The target is the ribosomal silencing factor RsfS.

Target sequence: MESLEIAKIAAQTAHEVKADDVLILDVRDMTTVCDYFVIASAPTRIQTKDIARKMEQALEIEGVAKSRIQGRDEASWILLDYGMVVLHVFLTQEREFYDLEGRWSDAEIIFDSNTLSV

Starting antibody Fv, numbered sequentially along each chain: VH: EVQLVESGGGVVQPGRSLRLSCAASGFTFSSYAMHWVRQAPGKGLEWVAVIWDDGSKKYYADSVKGRFTISRDNSKSTLYLQMNNLRAEDTAVYYCARDLGSNTIFLYLGEYILLYWGQGTLVTVSS VL: QSVLTQPPSVSAAPGQKVTISCSGSSSNTDSLTVSWYQQLPGTAPKLLIYDNNKRPSGIPDRFSGSKSGTSATLGITGLQTGDEADYYCGTTIRKIMTEVFGGGTKLTVL

Computed backbone of the complex, before any changes:
Amino acid sequence: MESLEIAKIAAQTAHEVKADDVLILDVRDMTTVCDYFVIASAPTRIQTKDIARKMEQALEIEGVAKSRIQGRDEASWILLDYGMVVLHVFLTQEREFYDLEGRWSDAEIIFDSNTLSV
Amino acid sequence: EVQLVESGGGVVQPGRSLRLSCAASGFTFSSYAMHWVRQAPGKGLEWVAVIWDDGSKKYYADSVKGRFTISRDNSKSTLYLQMNNLRAEDTAVYYCARDLGSNTIFLYLGEYILLYWGQGTLVTVSS
Amino acid sequence: QSVLTQPPSVSAAPGQKVTISCSGSSSNTDSLTVSWYQQLPGTAPKLLIYDNNKRPSGIPDRFSGSKSGTSATLGITGLQTGDEADYYCGTTIRKIMTEVFGGGTKLTVL
Repeated sequence: MESLEIAKIAAQTAHEVKADDVLILDVRDMTTVCDYFVIASAPTRIQTKDIARKMEQALEIEGVAKSRIQGRDEASWILLDYGMVVLHVFLTQEREFYDLEGRWSDAEIIFDSNTLSV
Repeated sequence: EVQLVESGGGVVQPGRSLRLSCAASGFTFSSYAMHWVRQAPGKGLEWVAVIWDDGSKKYYADSVKGRFTISRDNSKSTLYLQMNNLRAEDTAVYYCARDLGSNTIFLYLGEYILLYWGQGTLVTVSS
Repeated sequence: QSVLTQPPSVSAAPGQKVTISCSGSSSNTDSLTVSWYQQLPGTAPKLLIYDNNKRPSGIPDRFSGSKSGTSATLGITGLQTGDEADYYCGTTIRKIMTEVFGGGTKLTVL
């Protein structure tokens, strides 16, 4: 499965489970680390854990093997590493503080849940 | 207390190999990216290599790419630098350093921050 | 061509202020994020500033950092003779996820 397809499944799953401000950033021209970041947030730690679990389940159904998970216990910033796609699920205030998308602001946004709604 | 202790330096002839070690203590080694930085006598700092916390990603300065290999053994809390085909310009004090960020998370901010440094080990390459 | 350029030396009297510049090339530094390191004679480097302007624990506030465009500046106020050292800026090249240092600046306190 291509990395863009993985990113889209993860982003759509996050959106379906009511994650806030879901983005896909295309970082292929900015770094060799990976192809895409998927970024989402929620106001509570319970919600961030649920979003991350649902994204994992959706990708497991598609046969996509996860490499690593970090930050699940604290749930303030959960990282799900699928190799060329890296998922970031933030508590809202942590997203604002670290400003991951601002640090990568030259990246093309190829999915934005706020432009998809009604 | 965070401690980083380099070892394995010495005098070697050009073309030979040497392996450096950095023993880490006082923190969860497997949670941090680790760096090697060198400094030739009387010169500035030159960054050499990084290995991410789980060993999944390794990056090198152009000056050492293809000759040096960074590695880690998280079960032994030890960082390594294998230096092959050594040249006179590789003569330097070699420091290991720990990145600031606990977890890969901070590495995705796109910034390395070398917070803790060892005292260095001297490598001299001379004929 | 160095990615980061620093003056080779600066000097000032005790109690005064000094600034040390770090200039990036436009191709690698449009979103410049800089760390600063102090190296006292005969010692390992020490982190002074990260993320352009943040101080790690234990660094006094007379050390400050700032950024304007592709240039970063380390400021040191209330100079002490113990501040005589080499100072290096460093930045991450995100395209290839490597680090580079500037050439270093020798501070002399007269």

All structures here, and every gain, loss or neutral effect, are computed rather than measured.

For the variant with heavy G to Y at position 110 and E to Q at 111, binding probably deteriorates. In CDR-H3, heavy Y110 gains packing on target V33, F37 and W104, but neutral Q111 gives up the salt bridge to target R103. Heavy D54, K57 and T104 also lose contacts, so the added bulk may disturb the fit. The starting design remains the parent sequence.

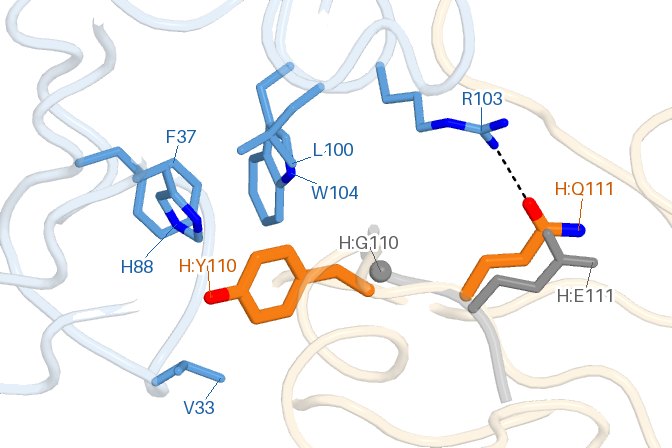
Heavy G to Y at 110 and E to Q at 111 near target V33, F37, R103 and W104, with old side chains gray, new ones orange and target residues blue. Each close-up shows one of several predicted models, with close polar atoms joined by dashes; the discussion ignores those that don't recur across predictions.

Pairing heavy I to R at position 105 with light D to Q at 51 is worth a look, because it improves predicted binding. Heavy R105 keeps isoleucine's backbone hydrogen bond to target Q70 and its packing on W77 and L79. It adds packing on Q70 and a hydrogen bond to the W77 backbone, as suits a long chain with a polar tip. Light Q51 loses a salt bridge to target R103, making arginine the likelier contributor. Both edits enter the parent sequence.

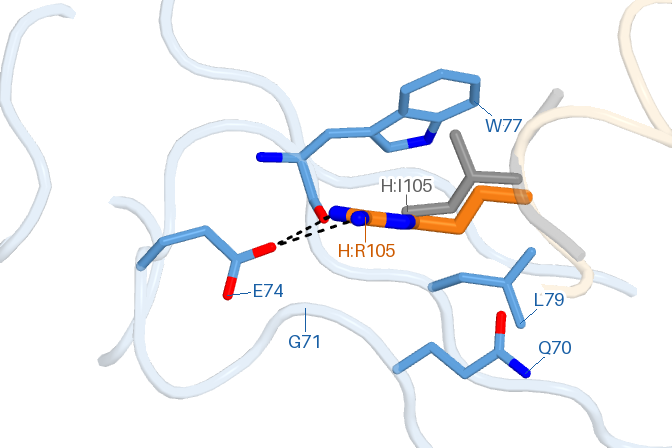
Heavy I to R at 105 beside target Q70, W77 and L79.

Consider heavy D to G at position 53, R to W at 105, L to F at 109 and G to S at 110, which together greatly worsen predicted binding. In the parent sequence, heavy R105 and L109 both rest on target W77, where larger rings might crowd each other. The variant cannot be placed reliably, so contacts offer no explanation. It is dropped.

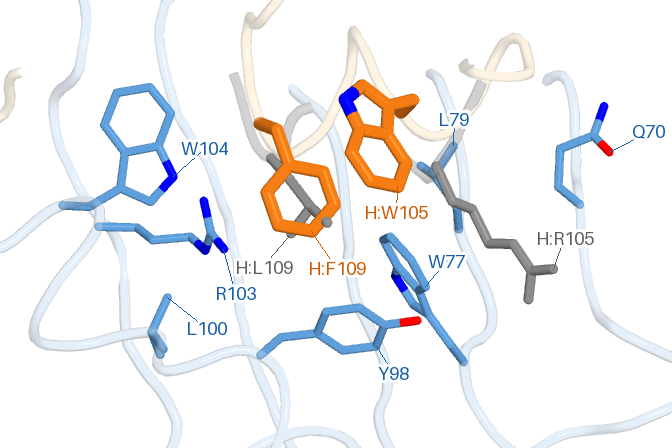
Heavy L to F at 109 and R to W at 105 near target W77, L79 and Y98.

With heavy W to Y at position 52 and Y to F at 108, binding probably deteriorates sharply. Heavy F108 retains all of tyrosine's contacts, including target V33, F37, L79, V86 and H88. In CDR-H2, the smaller Y52 loses tryptophan's packing on target V33, making it the stronger suspect. The parent sequence stands.

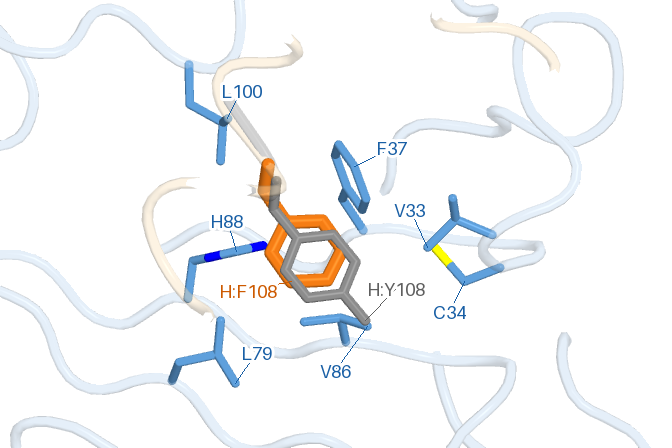
Heavy Y to F at 108 among target V33, F37, L79, V86 and H88.

Heavy Y to L at position 59 with L to V at 109 merits a look, because it severely impairs predicted binding. The shorter heavy V109 keeps target R103 but no longer reaches W77 or Y98. Heavy L59 gains packing on target V33 while heavy W52 loses it. Either lost hydrophobic contact could matter, and neither edit is kept.

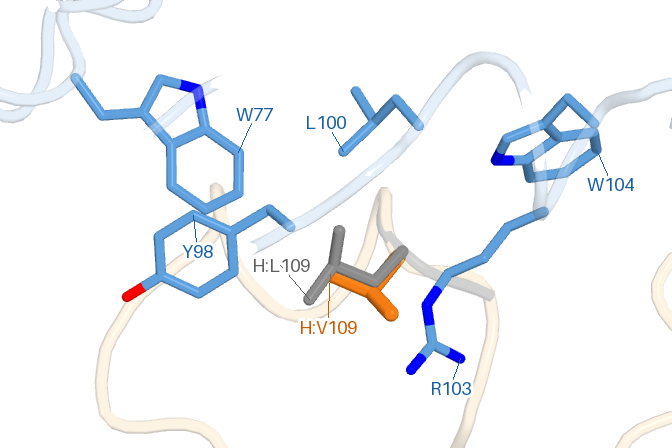
Heavy L to V at 109 near target W77, Y98 and R103.

Consider light T to K at position 29, which improves predicted binding. Threonine in this CDR-L1 position has no stable contact, whereas the longer lysine packs against target D106. Opposite charges may help, although no salt bridge appears. This edit, tested alone, joins the parent sequence.

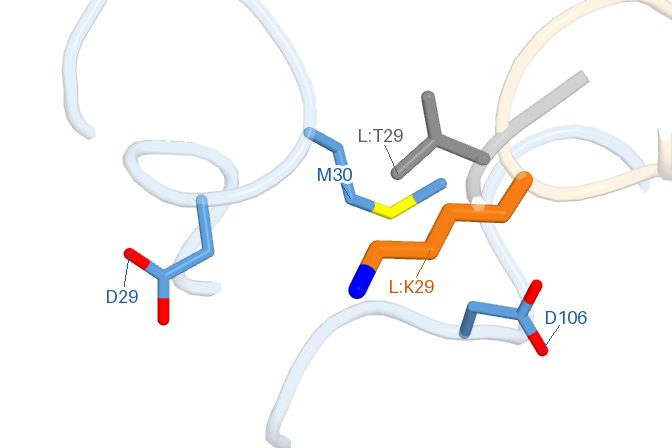
Light T to K at 29 near target D29, M30 and D106.

For the variant with heavy Y to M at position 59 and light Q to D at 51, binding probably improves. Light D51 restores the CDR-L2 salt bridge to target R103, while heavy M59, like tyrosine, only grazes target V33. The charge pair plausibly outweighs contacts lost at heavy K57 and Y108. Both edits carry forward.

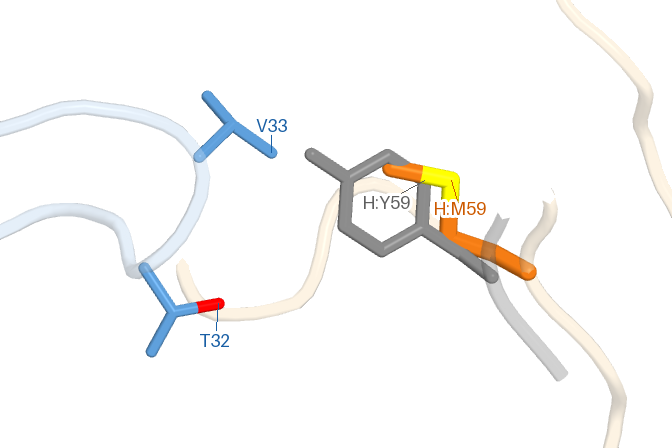
Heavy Y to M at 59 beside target T32 and V33.

Combining heavy S to D at position 56, K to R at 57, M to Y at 59 and Y to M at 108 deserves a look, because predicted binding improves. Heavy D56 forms a salt bridge to target R68, where serine had no steady contact. Heavy R57 keeps lysine's packing on target V33 and adds a salt bridge to D81 and hydrogen bonds to the V33 and G83 backbones, despite lying near positive R68. Flexible heavy M108 trades target L79 for V33 and H88, keeping F37 and V86. Heavy Y59 remains peripheral. All four enter the parent sequence, their shares unresolved.

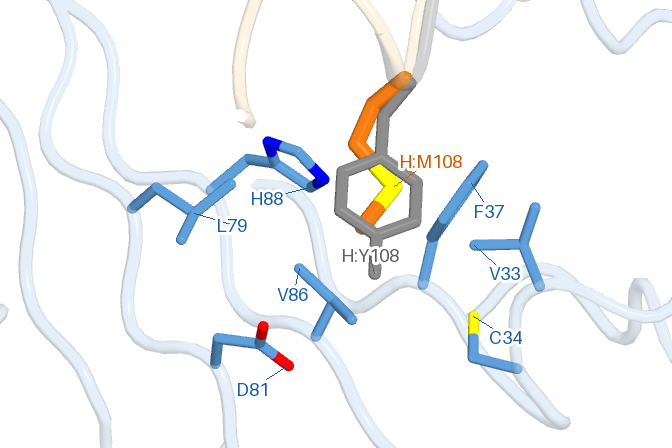
Heavy Y to M at 108 among target V33, F37, V86 and H88.

Consider light N to I at position 28, which is predicted to leave binding about the same. Asparagine only brushes target D106, and isoleucine makes no lasting contact. Elsewhere, heavy D53 replaces D54 and D56 in pairing with target R68, suggesting that these acids can share the role. The parent sequence stays.

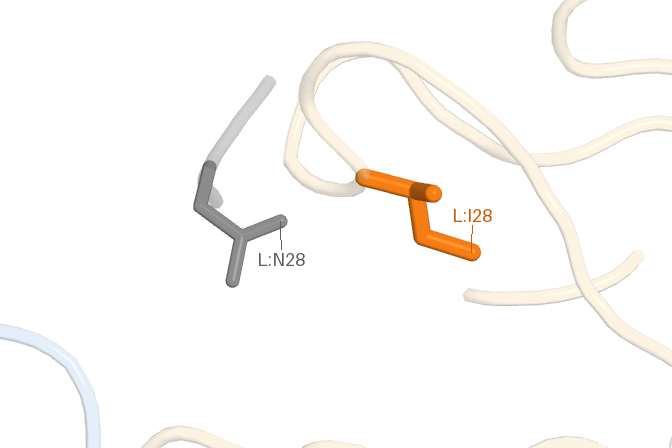
Light N to I at 28, with the old binder overlaid on the new pose and no target residue close enough to draw.

With heavy R to I at position 57, Y to L at 59, N to Q at 103 and R to Y at 105, binding probably deteriorates greatly. The edits remove two arginines that hydrogen-bond to the target backbone and alter a residue resting on target Q70. No dependable pose emerges, so the cause stays uncertain. The variant is discarded.

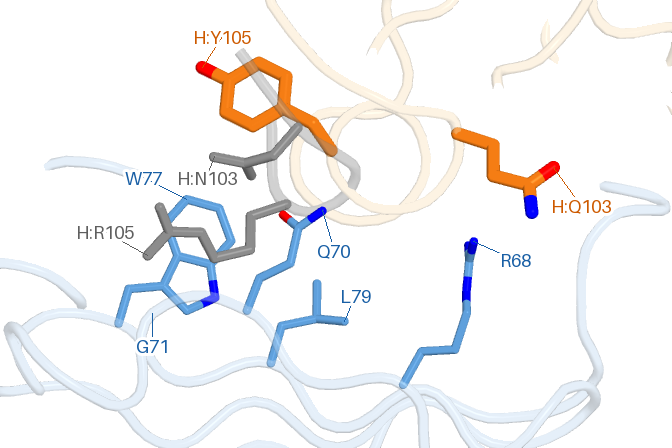
Heavy R to Y at 105 and N to Q at 103 near target Q70, W77 and L79.

The set of heavy D to S at position 53, Y to W at 59 and L to I at 109, plus light D to F at 30, is worth a look, because it badly impairs predicted binding. Heavy W59 gains contacts with target T32 and V33, and light F30 removes a like charge near target D106. However, heavy S53 loses the hydrogen bond to target Q70, and heavy I109 loses target Y98 and L100, perhaps because it branches nearer the backbone than leucine. None is kept.

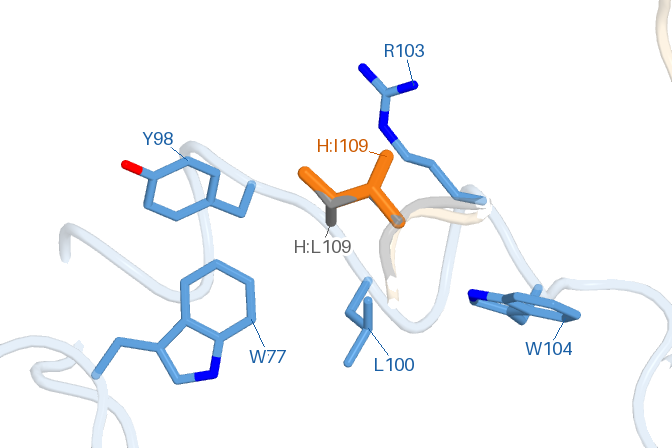
Heavy L to I at 109 near target W77, Y98, L100 and R103.

Consider heavy G to D at position 110 and E to D at 111, which worsen predicted binding. Heavy D111 forms a salt bridge to target R103, which glutamate by now only skims, while D110 contributes little contact. Pairing with target R68 shifts much as in the neutral variant, so contacts explain the decline poorly. The loop may need glycine's flexibility. The parent sequence is retained.

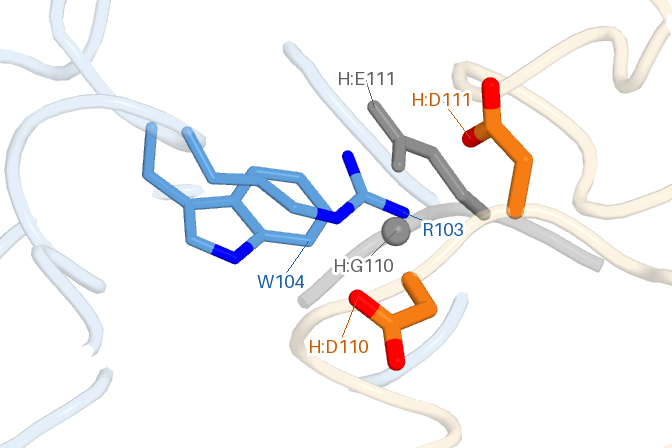
Heavy E to D at 111 and G to D at 110 beside target R103 and W104.

For the variant with heavy R to K at position 57 and light K to S at 95, binding probably falls steeply. Light S95 preserves the backbone hydrogen bonds to target M30 and T32. Heavy K57 still packs on target V33 but loses the D81 salt bridge and both hydrogen bonds to the target backbone, suggesting that arginine's branched tip matters beyond its charge. Both edits are dropped.

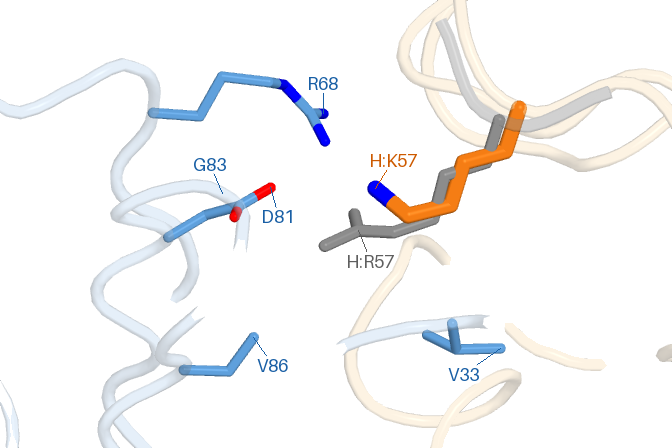
Heavy R to K at 57 near target V33, D81 and G83.

Heavy W to Y at position 52 with light R to I at 94 merits a look, because it greatly weakens predicted binding. Heavy Y52 again loses firm packing on target V33. In CDR-L3, light I94 keeps target T31 and W104 and removes a like charge near R103, but cannot hydrogen-bond to the R103 backbone as arginine does. Either loss may contribute, and the parent sequence stands.

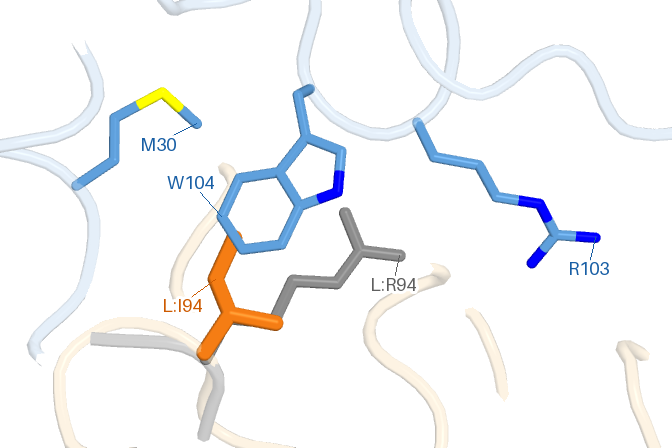
Light R to I at 94 near target M30, R103 and W104.

The best design is this parent sequence, predicted to bind far better than the start and with a confidently modelled interface. It carries heavy S to D at 56, K to R at 57, I to R at 105 and Y to M at 108, plus light T to K at 29.

Final sequence: VH: EVQLVESGGGVVQPGRSLRLSCAASGFTFSSYAMHWVRQAPGKGLEWVAVIWDDGDRKYYADSVKGRFTISRDNSKSTLYLQMNNLRAEDTAVYYCARDLGSNTRFLMLGEYILLYWGQGTLVTVSS VL: QSVLTQPPSVSAAPGQKVTISCSGSSSNKDSLTVSWYQQLPGTAPKLLIYDNNKRPSGIPDRFSGSKSGTSATLGITGLQTGDEADYYCGTTIRKIMTEVFGGGTKLTVL

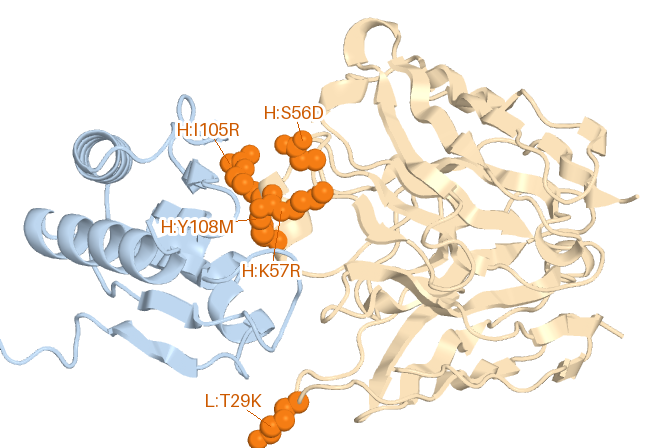
The final complex, with the target pale blue, the binder pale orange and side chains that differ from the start as orange spheres.

The predictions favor hydrophobic coverage of two target patches: heavy W52 and M108 over the one formed by V33, F37, V86 and H88, and heavy L109 over W77, Y98 and L100. Around these, they favor arginines that can reach the target backbone at heavy 57 and 105 and light 94. The preferred charges are CDR-H2 acids facing target R68, heavy R57 facing target D81, light D51 facing target R103 and light K29 beside target D106, the only gain isolated by a single edit.

The predictions disfavor variants with tyrosine at heavy 52, valine or isoleucine at heavy 109, rings at heavy 105, or replacements for heavy R57 or G110. These edits always come with others, so each is a caution rather than an established cause.